# Nanobody variants against a UspA domain-containing protein

The target is a UspA domain-containing protein from Ranunculales.

Target sequence: MEMTRKILVVVEEVEVARTALQWALHNLLRFGDLIILLHVFPSTRSRNKNKQRSLRLKGFQLALSFKDICDQVPDAKVEIVVREGDQDGRTIASTISEVSASDLVLGLHDRSFLHR

Starting nanobody (both chains are numbered sequentially): QVQLQESGGGLVQAGGSLRLSCTASGRTSSINVAGWFRQAPGKEREFVATVFVNLPITDYADSVKGRFTISRDNAKNTVYLQMNSLKPEDTAVYYCAAAKFGFGRRAEFYDYWGQGTQVTVSS

Co-folded model of the target and the binder:
Amino acid sequence: MEMTRKILVVVEEVEVARTALQWALHNLLRFGDLIILLHVFPSTRSRNKNKQRSLRLKGFQLALSFKDICDQVPDAKVEIVVREGDQDGRTIASTISEVSASDLVLGLHDRSFLHR
Amino acid sequence: QVQLQESGGGLVQAGGSLRLSCTASGRTSSINVAGWFRQAPGKEREFVATVFVNLPITDYADSVKGRFTISRDNAKNTVYLQMNSLKPEDTAVYYCAAAKFGFGRRAEFYDYWGQGTQVTVSS
Repeated sequence: MEMTRKILVVVEEVEVARTALQWALHNLLRFGDLIILLHVFPSTRSRNKNKQRSLRLKGFQLALSFKDICDQVPDAKVEIVVREGDQDGRTIASTISEVSASDLVLGLHDRSFLHR
Repeated sequence: QVQLQESGGGLVQAGGSLRLSCTASGRTSSINVAGWFRQAPGKEREFVATVFVNLPITDYADSVKGRFTISRDNAKNTVYLQMNSLKPEDTAVYYCAAAKFGFGRRAEFYDYWGQGTQVTVSS
């Protein structure tokens, strides 16, 4: 039985993603909630293991910078998930299910990932 | 500022179908999520369904799963709720809602609301 509300927040290297996290902290977060910071890095065509490790590390470093924002809430519970995947939303959707998140927060601006 | 206009409500017999539409106008480029809530007399507004505008992500209340389908047509700034196998318990005012920063089942997450459309399911 899930006892903790989980808020999945998508982490990207854009200012609107940081704005979305700020909004969630002020408007959505309740005491005891778990914030899951998700970064999805792209698959590489070369399948170079060193490049994959570098992208994963950079994604983790980015997610850590978002975790610092979460320090506005001194007792906030924060976890980081870094995954390889496509930017079409399927990896985000599968992560929602895998972690049983009740909320998804993201800052997408002027970009479309829609499939018709 | 975003305005939402619902249509498609009405009276239908149990077991029937109805399709609601919600068209957004104004500064719609800031909207990432659209959804439906409903409110029966004497009850609190409850979540029905939500969809991301730009991602293939949906969510449904347990009470409507398998019967209702949310979809969107972004070229028309329109979200649809296809309601099948309707029950008297589905009788409510249905509200379209939209949000800037993602989705959730809580009403306070949604920034913009329509005026509502009545759906009445007779037995």

All structures here are computed, and every gain, loss or tie in binding is a prediction rather than a measurement.

## F52R

What happens when F52R puts a positive charge in place of an aromatic ring in CDR2? The variant is inferior by the score to its parent, the starting design. Neither has a reliable pose, so contacts cannot explain the difference.

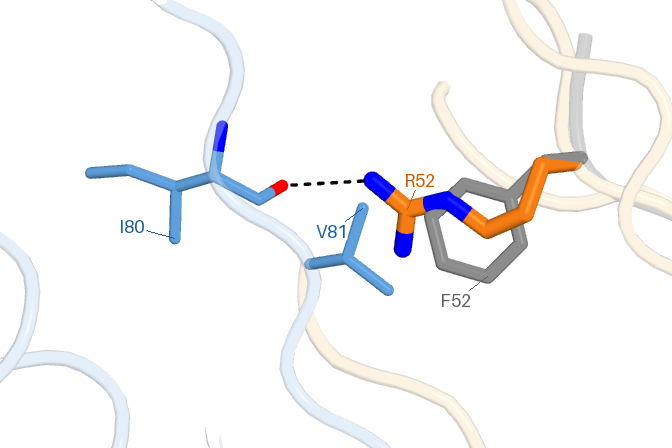
F52R near target I80 and V81, with the old binder overlaid on the new pose, the old side chain gray, the new one orange and target residues blue. Dashes in these pictures mark polar contacts in a single prediction; the text follows the consensus of the predictions, so the two can differ.

## E108D

Does it help to shorten a CDR3 acid with E108D? By the score, the result is inferior. The charge is preserved, but the placement on the target remains too uncertain to suggest a cause.

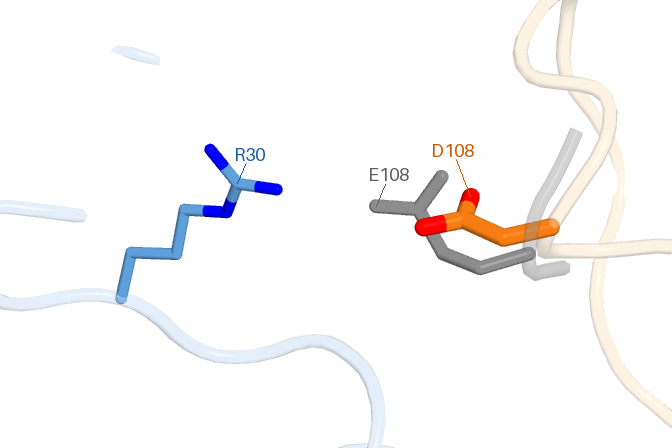
E108D with target R30.

## D111Q

How does D111Q, from an acid to a neutral amide in CDR3, compare? It is superior by the score and becomes the parent. A credible pose now appears, with Q111 grazing target W23. A neutral side chain may be easier to accommodate beside that ring.

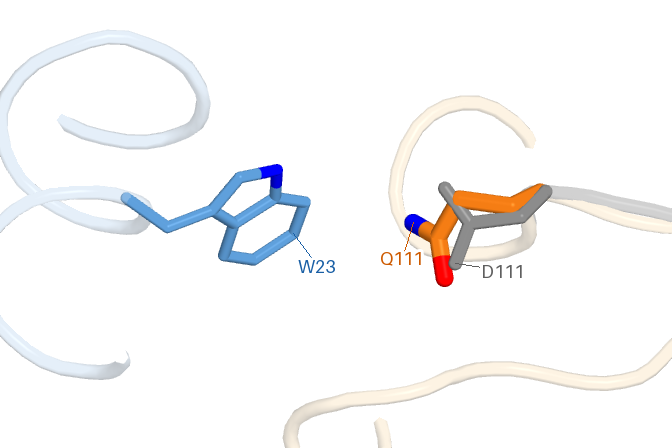
D111Q with target W23.

## R106E

What follows from reversing a CDR3 charge with R106E? The score is essentially unchanged, and the parent stays. Binder R106 forms a salt bridge with target D103, packs against R5 and hydrogen-bonds to the L28 backbone, but lies near the positive R5 and R30. Glutamate instead pairs with target R5 and sits near the negative D103. Each charge finds both a partner and a repulsion, which may explain the tie.

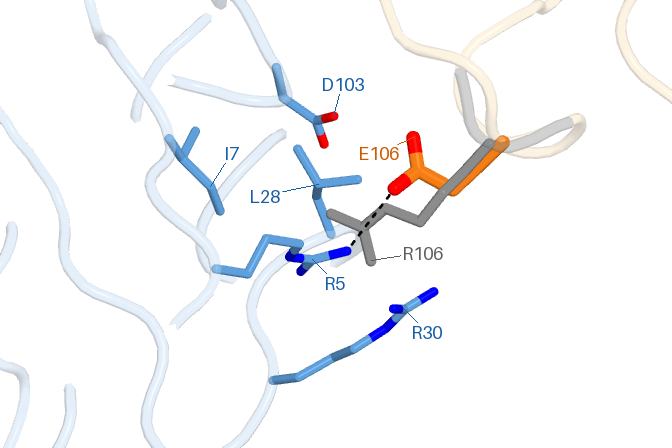
R106E with target R5, L28, R30 and D103.

## I57V and F101V

What if I57V in CDR2 and F101V in CDR3 shrink two hydrophobic side chains? The variant is far inferior by the score. In the parent, I57 rests on target A93, while F101 packs against the helix at T19, A20 and W23 and makes a backbone hydrogen bond with target L106. The variant has no reliable pose. Lost packing is a plausible cause, but either mutation could be responsible.

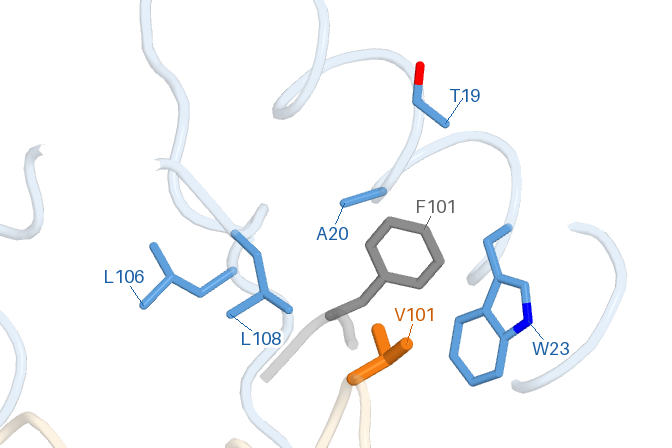
F101V with target T19, A20, W23 and L106.

## N54R and F109M

How do N54R in CDR2 and F109M in CDR3 fare together? The score rates them superior, and both carry forward. N54 has no consistent contact, whereas the longer arginine just reaches target L108 and L114. Binder F109 lies against target W23 and L28; the flexible methionine keeps L28 and exchanges W23 for D103. Added reach or a better fit could account for the gain.

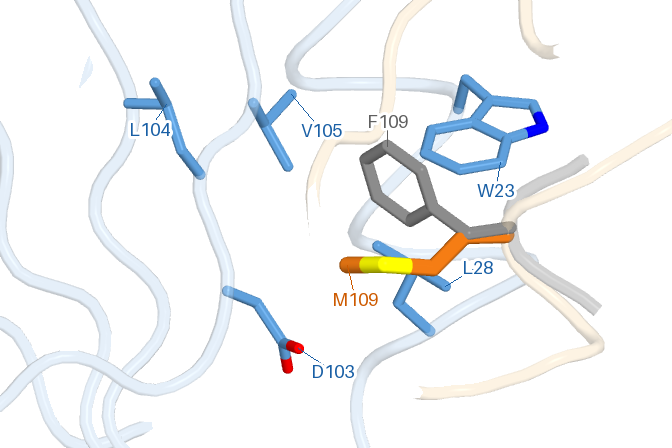
F109M with target W23, L28 and D103.

## F101K

Can lysine stand in for the CDR3 ring in F101K? This variant is far inferior by the score. The pose becomes uncertain, leaving no dependable counterpart to the packing on target T19, A20 and W23 or the backbone bond to L106. A charged, flexible chain probably suits this largely nonpolar patch poorly.

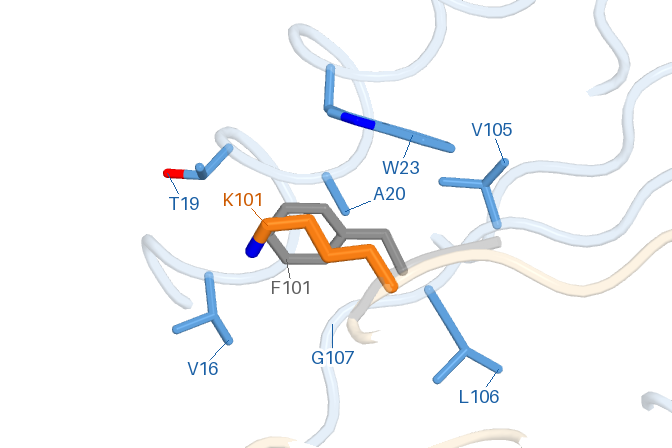
F101K with target T19, A20, W23 and L106.

## R106K

What does R106K do, keeping the positive charge in CDR3? By the score, it is inferior by a wide margin. Lysine loses arginine's salt bridge to target D103, its hydrogen bond to the L28 backbone and its packing on R5 and L28, yet remains near the positive R5. Arginine and glutamate each find a salt bridge here, so repulsion without compensation may be the problem.

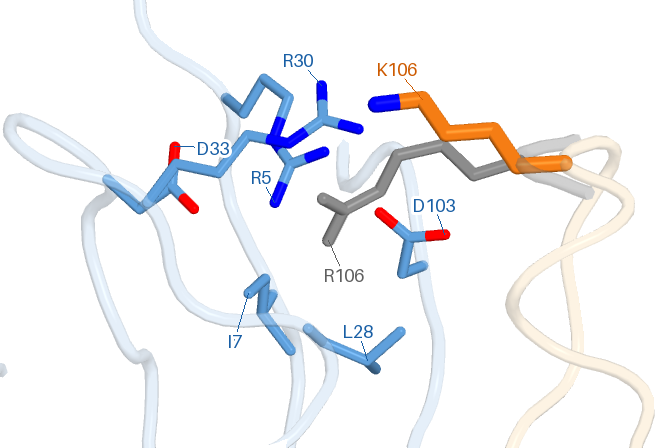
R106K with target R5, L28, R30 and D103.

## L55I, F101L and F103Y

What comes of combining L55I in CDR2 with F101L and F103Y in CDR3? The trio proves far inferior by the score. In the parent, L55 touches target G89, F101 covers the helix, and F103 packs on target L104 and bonds to its backbone. No trustworthy pose remains. Losing the ring at binder position 101 fits the earlier pattern, although the other mutations may contribute.

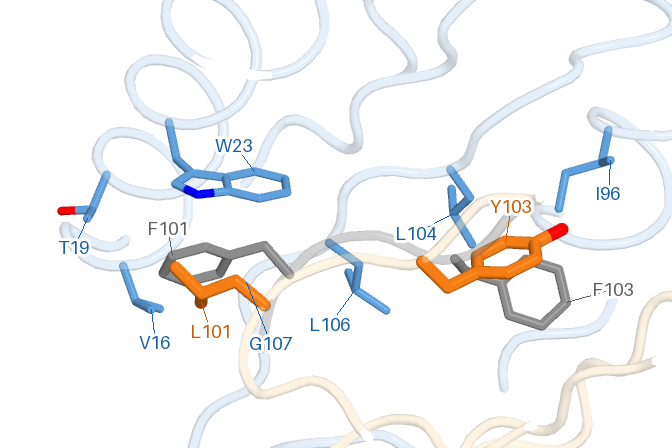
F101L and F103Y with target T19, W23, L104 and L106.

## P56L and F101L

And if F101L is paired with P56L in CDR2? The score again finds the variant far inferior. P56 has no regular target contact, while F101 lies on target T19, A20 and W23, and the pose becomes unreliable without them. Leucine may be a poor substitute for a flat ring, though removing proline could also disturb CDR2.

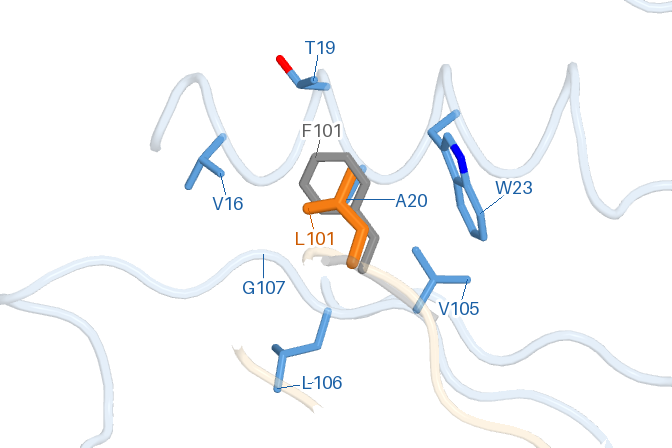
F101L with target T19, A20, W23 and L106.

## E108L

How does E108L, from an acid to a hydrophobic residue in CDR3, turn out? It is superior by the score and becomes the parent. The salt bridge to target R30 gives way to packing on target L28. Elsewhere, binder N32 gains a hydrogen bond to the backbone of the target's own L108, which binder L55 now packs against. Nonpolar contact may be worth more here than an exposed charge pair.

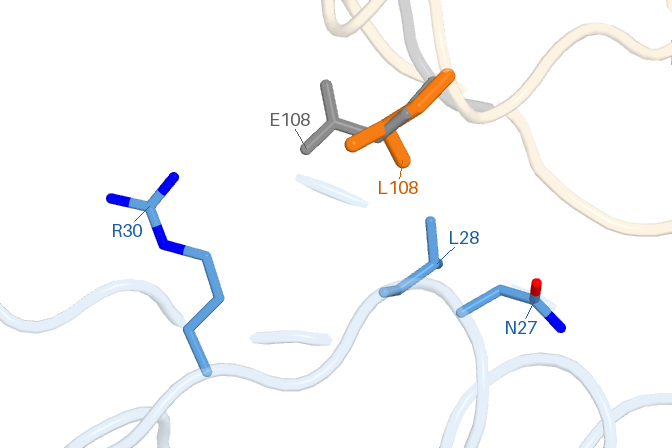
E108L with target N27, L28 and R30.

## F101Y, L108G and M109F

What is the effect of F101Y, L108G and M109F, all in CDR3? Together they are far inferior by the score. Tyrosine keeps the helix contacts and backbone bond, losing only target G107. Glycine gives up target L28 and merely brushes W23, while F109 lies on W23 and L28 rather than L28 and D103. The pose shifts, and binder N32 and L55 lose target L108. Removing the leucine side chain is a plausible cause, but is not tested alone.

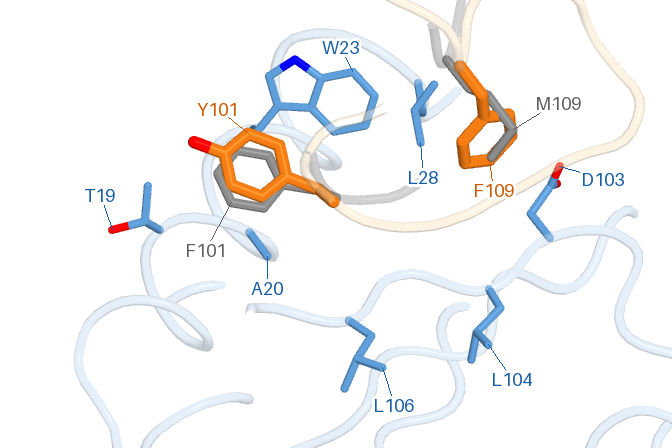
F101Y and M109F with target T19, A20, W23 and L28.

## N32A and F101Y

Where does F101Y with N32A in CDR1 stand? It is level with the parent by the score and is not kept. Alanine loses the hydrogen bond to target L108 and barely reaches that residue, which binder L55 also leaves. Tyrosine preserves the helix packing, and binder M109 gains target W23. These changes may offset one another.

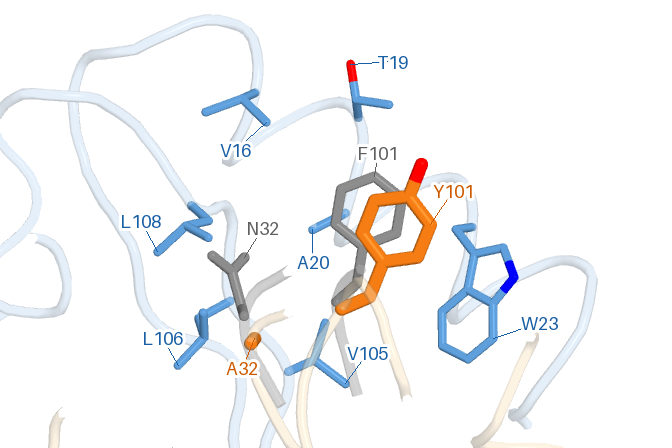
F101Y and N32A with target T19, A20, W23 and L108.

## I57E

What happens when I57E brings an acid into CDR2? The score marks it as far inferior. Isoleucine packs on target I92 and A93, but glutamate keeps only A93. Binder N32 and L55 lose their hydrogen bond and packing with target L108, and binder R54 loses a salt bridge to target D110. A charge on this nonpolar helix surface probably unsettles the neighboring contacts.

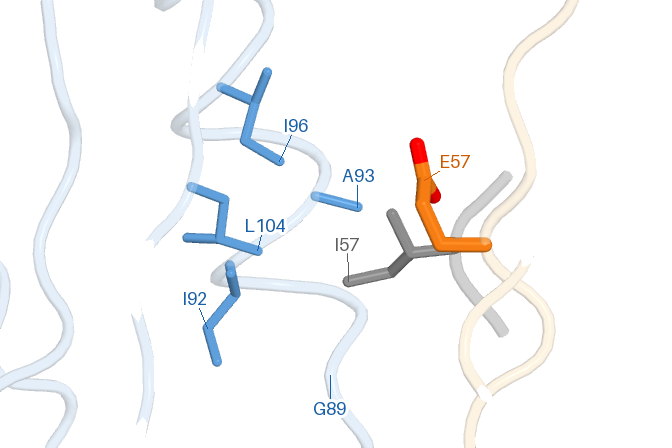
I57E with target I92, A93 and I96.

## V33S and F103I

How do V33S in CDR1 and F103I in CDR3 compare with the parent? The pair is superior by the score and carries forward. Binder position 33 makes no steady contact either way, and isoleucine keeps phenylalanine's packing and backbone bond with target L104. Binder M109 and Q111 gain packing on target W23, and L55 moves from target L108 to G89. The N32 hydrogen bond and R54 salt bridge disappear. Closer packing around W23 may help, but neither mutation can be credited alone.

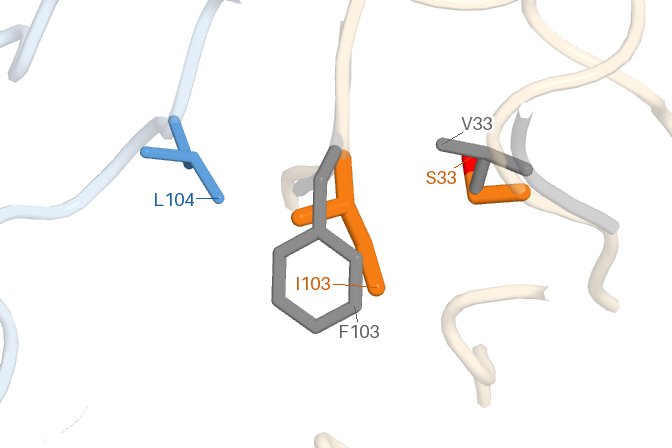
F103I and V33S with target L104.

## F101Y

What does F101Y do by itself? The score leaves it on a par with the parent, which stays. Tyrosine loses target T19 but retains A20, W23 and the backbone bond to L106. The shared aromatic ring seems to matter more than the added hydroxyl.

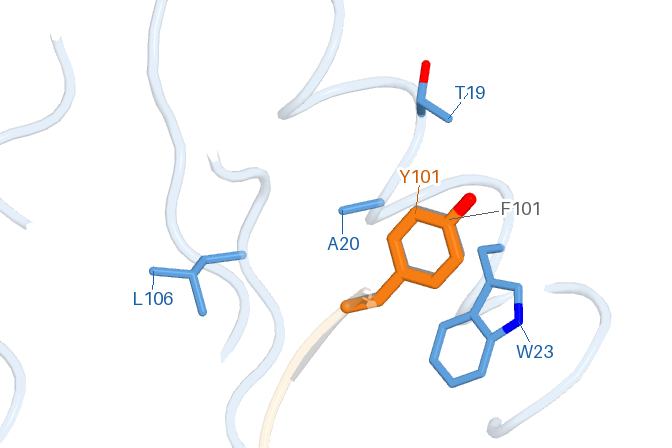
F101Y with target T19, A20, W23 and L106.

## N32A, K100V and F101Y

What results when K100V in CDR3 joins N32A and F101Y? The combination is superior by the score and is kept. A32 packs on target L108 as asparagine does, V100 grazes target L106 as lysine does, and Y101 preserves the ring's contacts. Binder R54 gains a hydrogen bond to the target H109 backbone, and binder R106 is no longer close to the positive target R30. The earlier ties hint that K100V matters, but it is never isolated, and its own contacts offer no explanation.

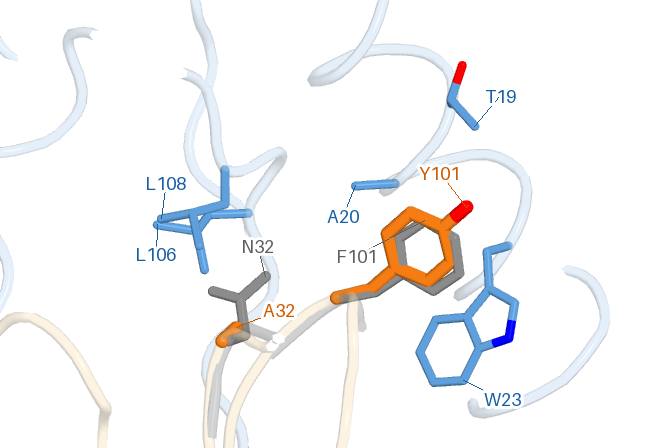
F101Y and N32A with target T19, A20, W23 and L108.

## What the target wants from a binder

That last variant is the best overall, far superior to the start by the score, with a confidently predicted interface. It carries N32A, V33S, N54R, K100V, F101Y, F103I, E108L, F109M and D111Q.

Final sequence: QVQLQESGGGLVQAGGSLRLSCTASGRTSSIASAGWFRQAPGKEREFVATVFVRLPITDYADSVKGRFTISRDNAKNTVYLQMNSLKPEDTAVYYCAAAVYGIGRRALMYQYWGQGTQVTVSS

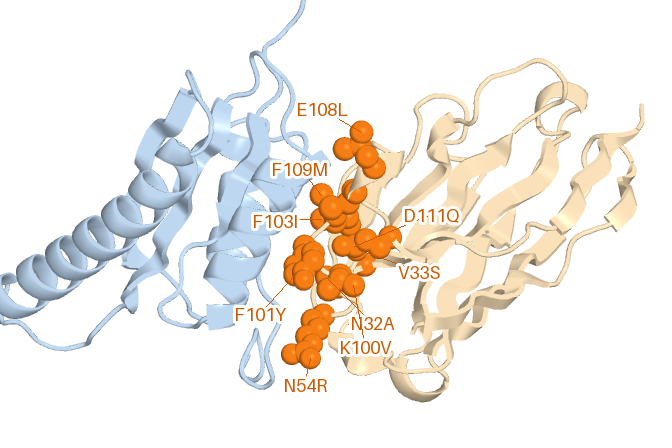
The final complex, with the target pale blue, the binder pale orange and side chains that differ from the start as orange spheres.

The predictions favor an aromatic residue, phenylalanine or tyrosine, at binder position 101 against target T19, A20 and W23. Backbone hydrogen bonds join binder 101 and 103 to target L106 and L104, and isoleucine serves well at binder 103. Around target W23 and L28, they favor uncharged side chains: binder L108, M109 and Q111. Binder position 106 appears to need a salt bridge, either from arginine to target D103 or from glutamate to target R5.

In CDR2, the favored design places hydrophobic I57 on target A93, L55 on G89 and F113, and F52 on L106 and F113, while R54 reaches target L108, H109 and F113.

The predictions argue against lysine at binder 101 or 106, glutamate at 57 and, less firmly, arginine at 52 or aspartate at 108. Valine or leucine at 101 and glycine at 108 also look unfavorable, although they appear only alongside other mutations.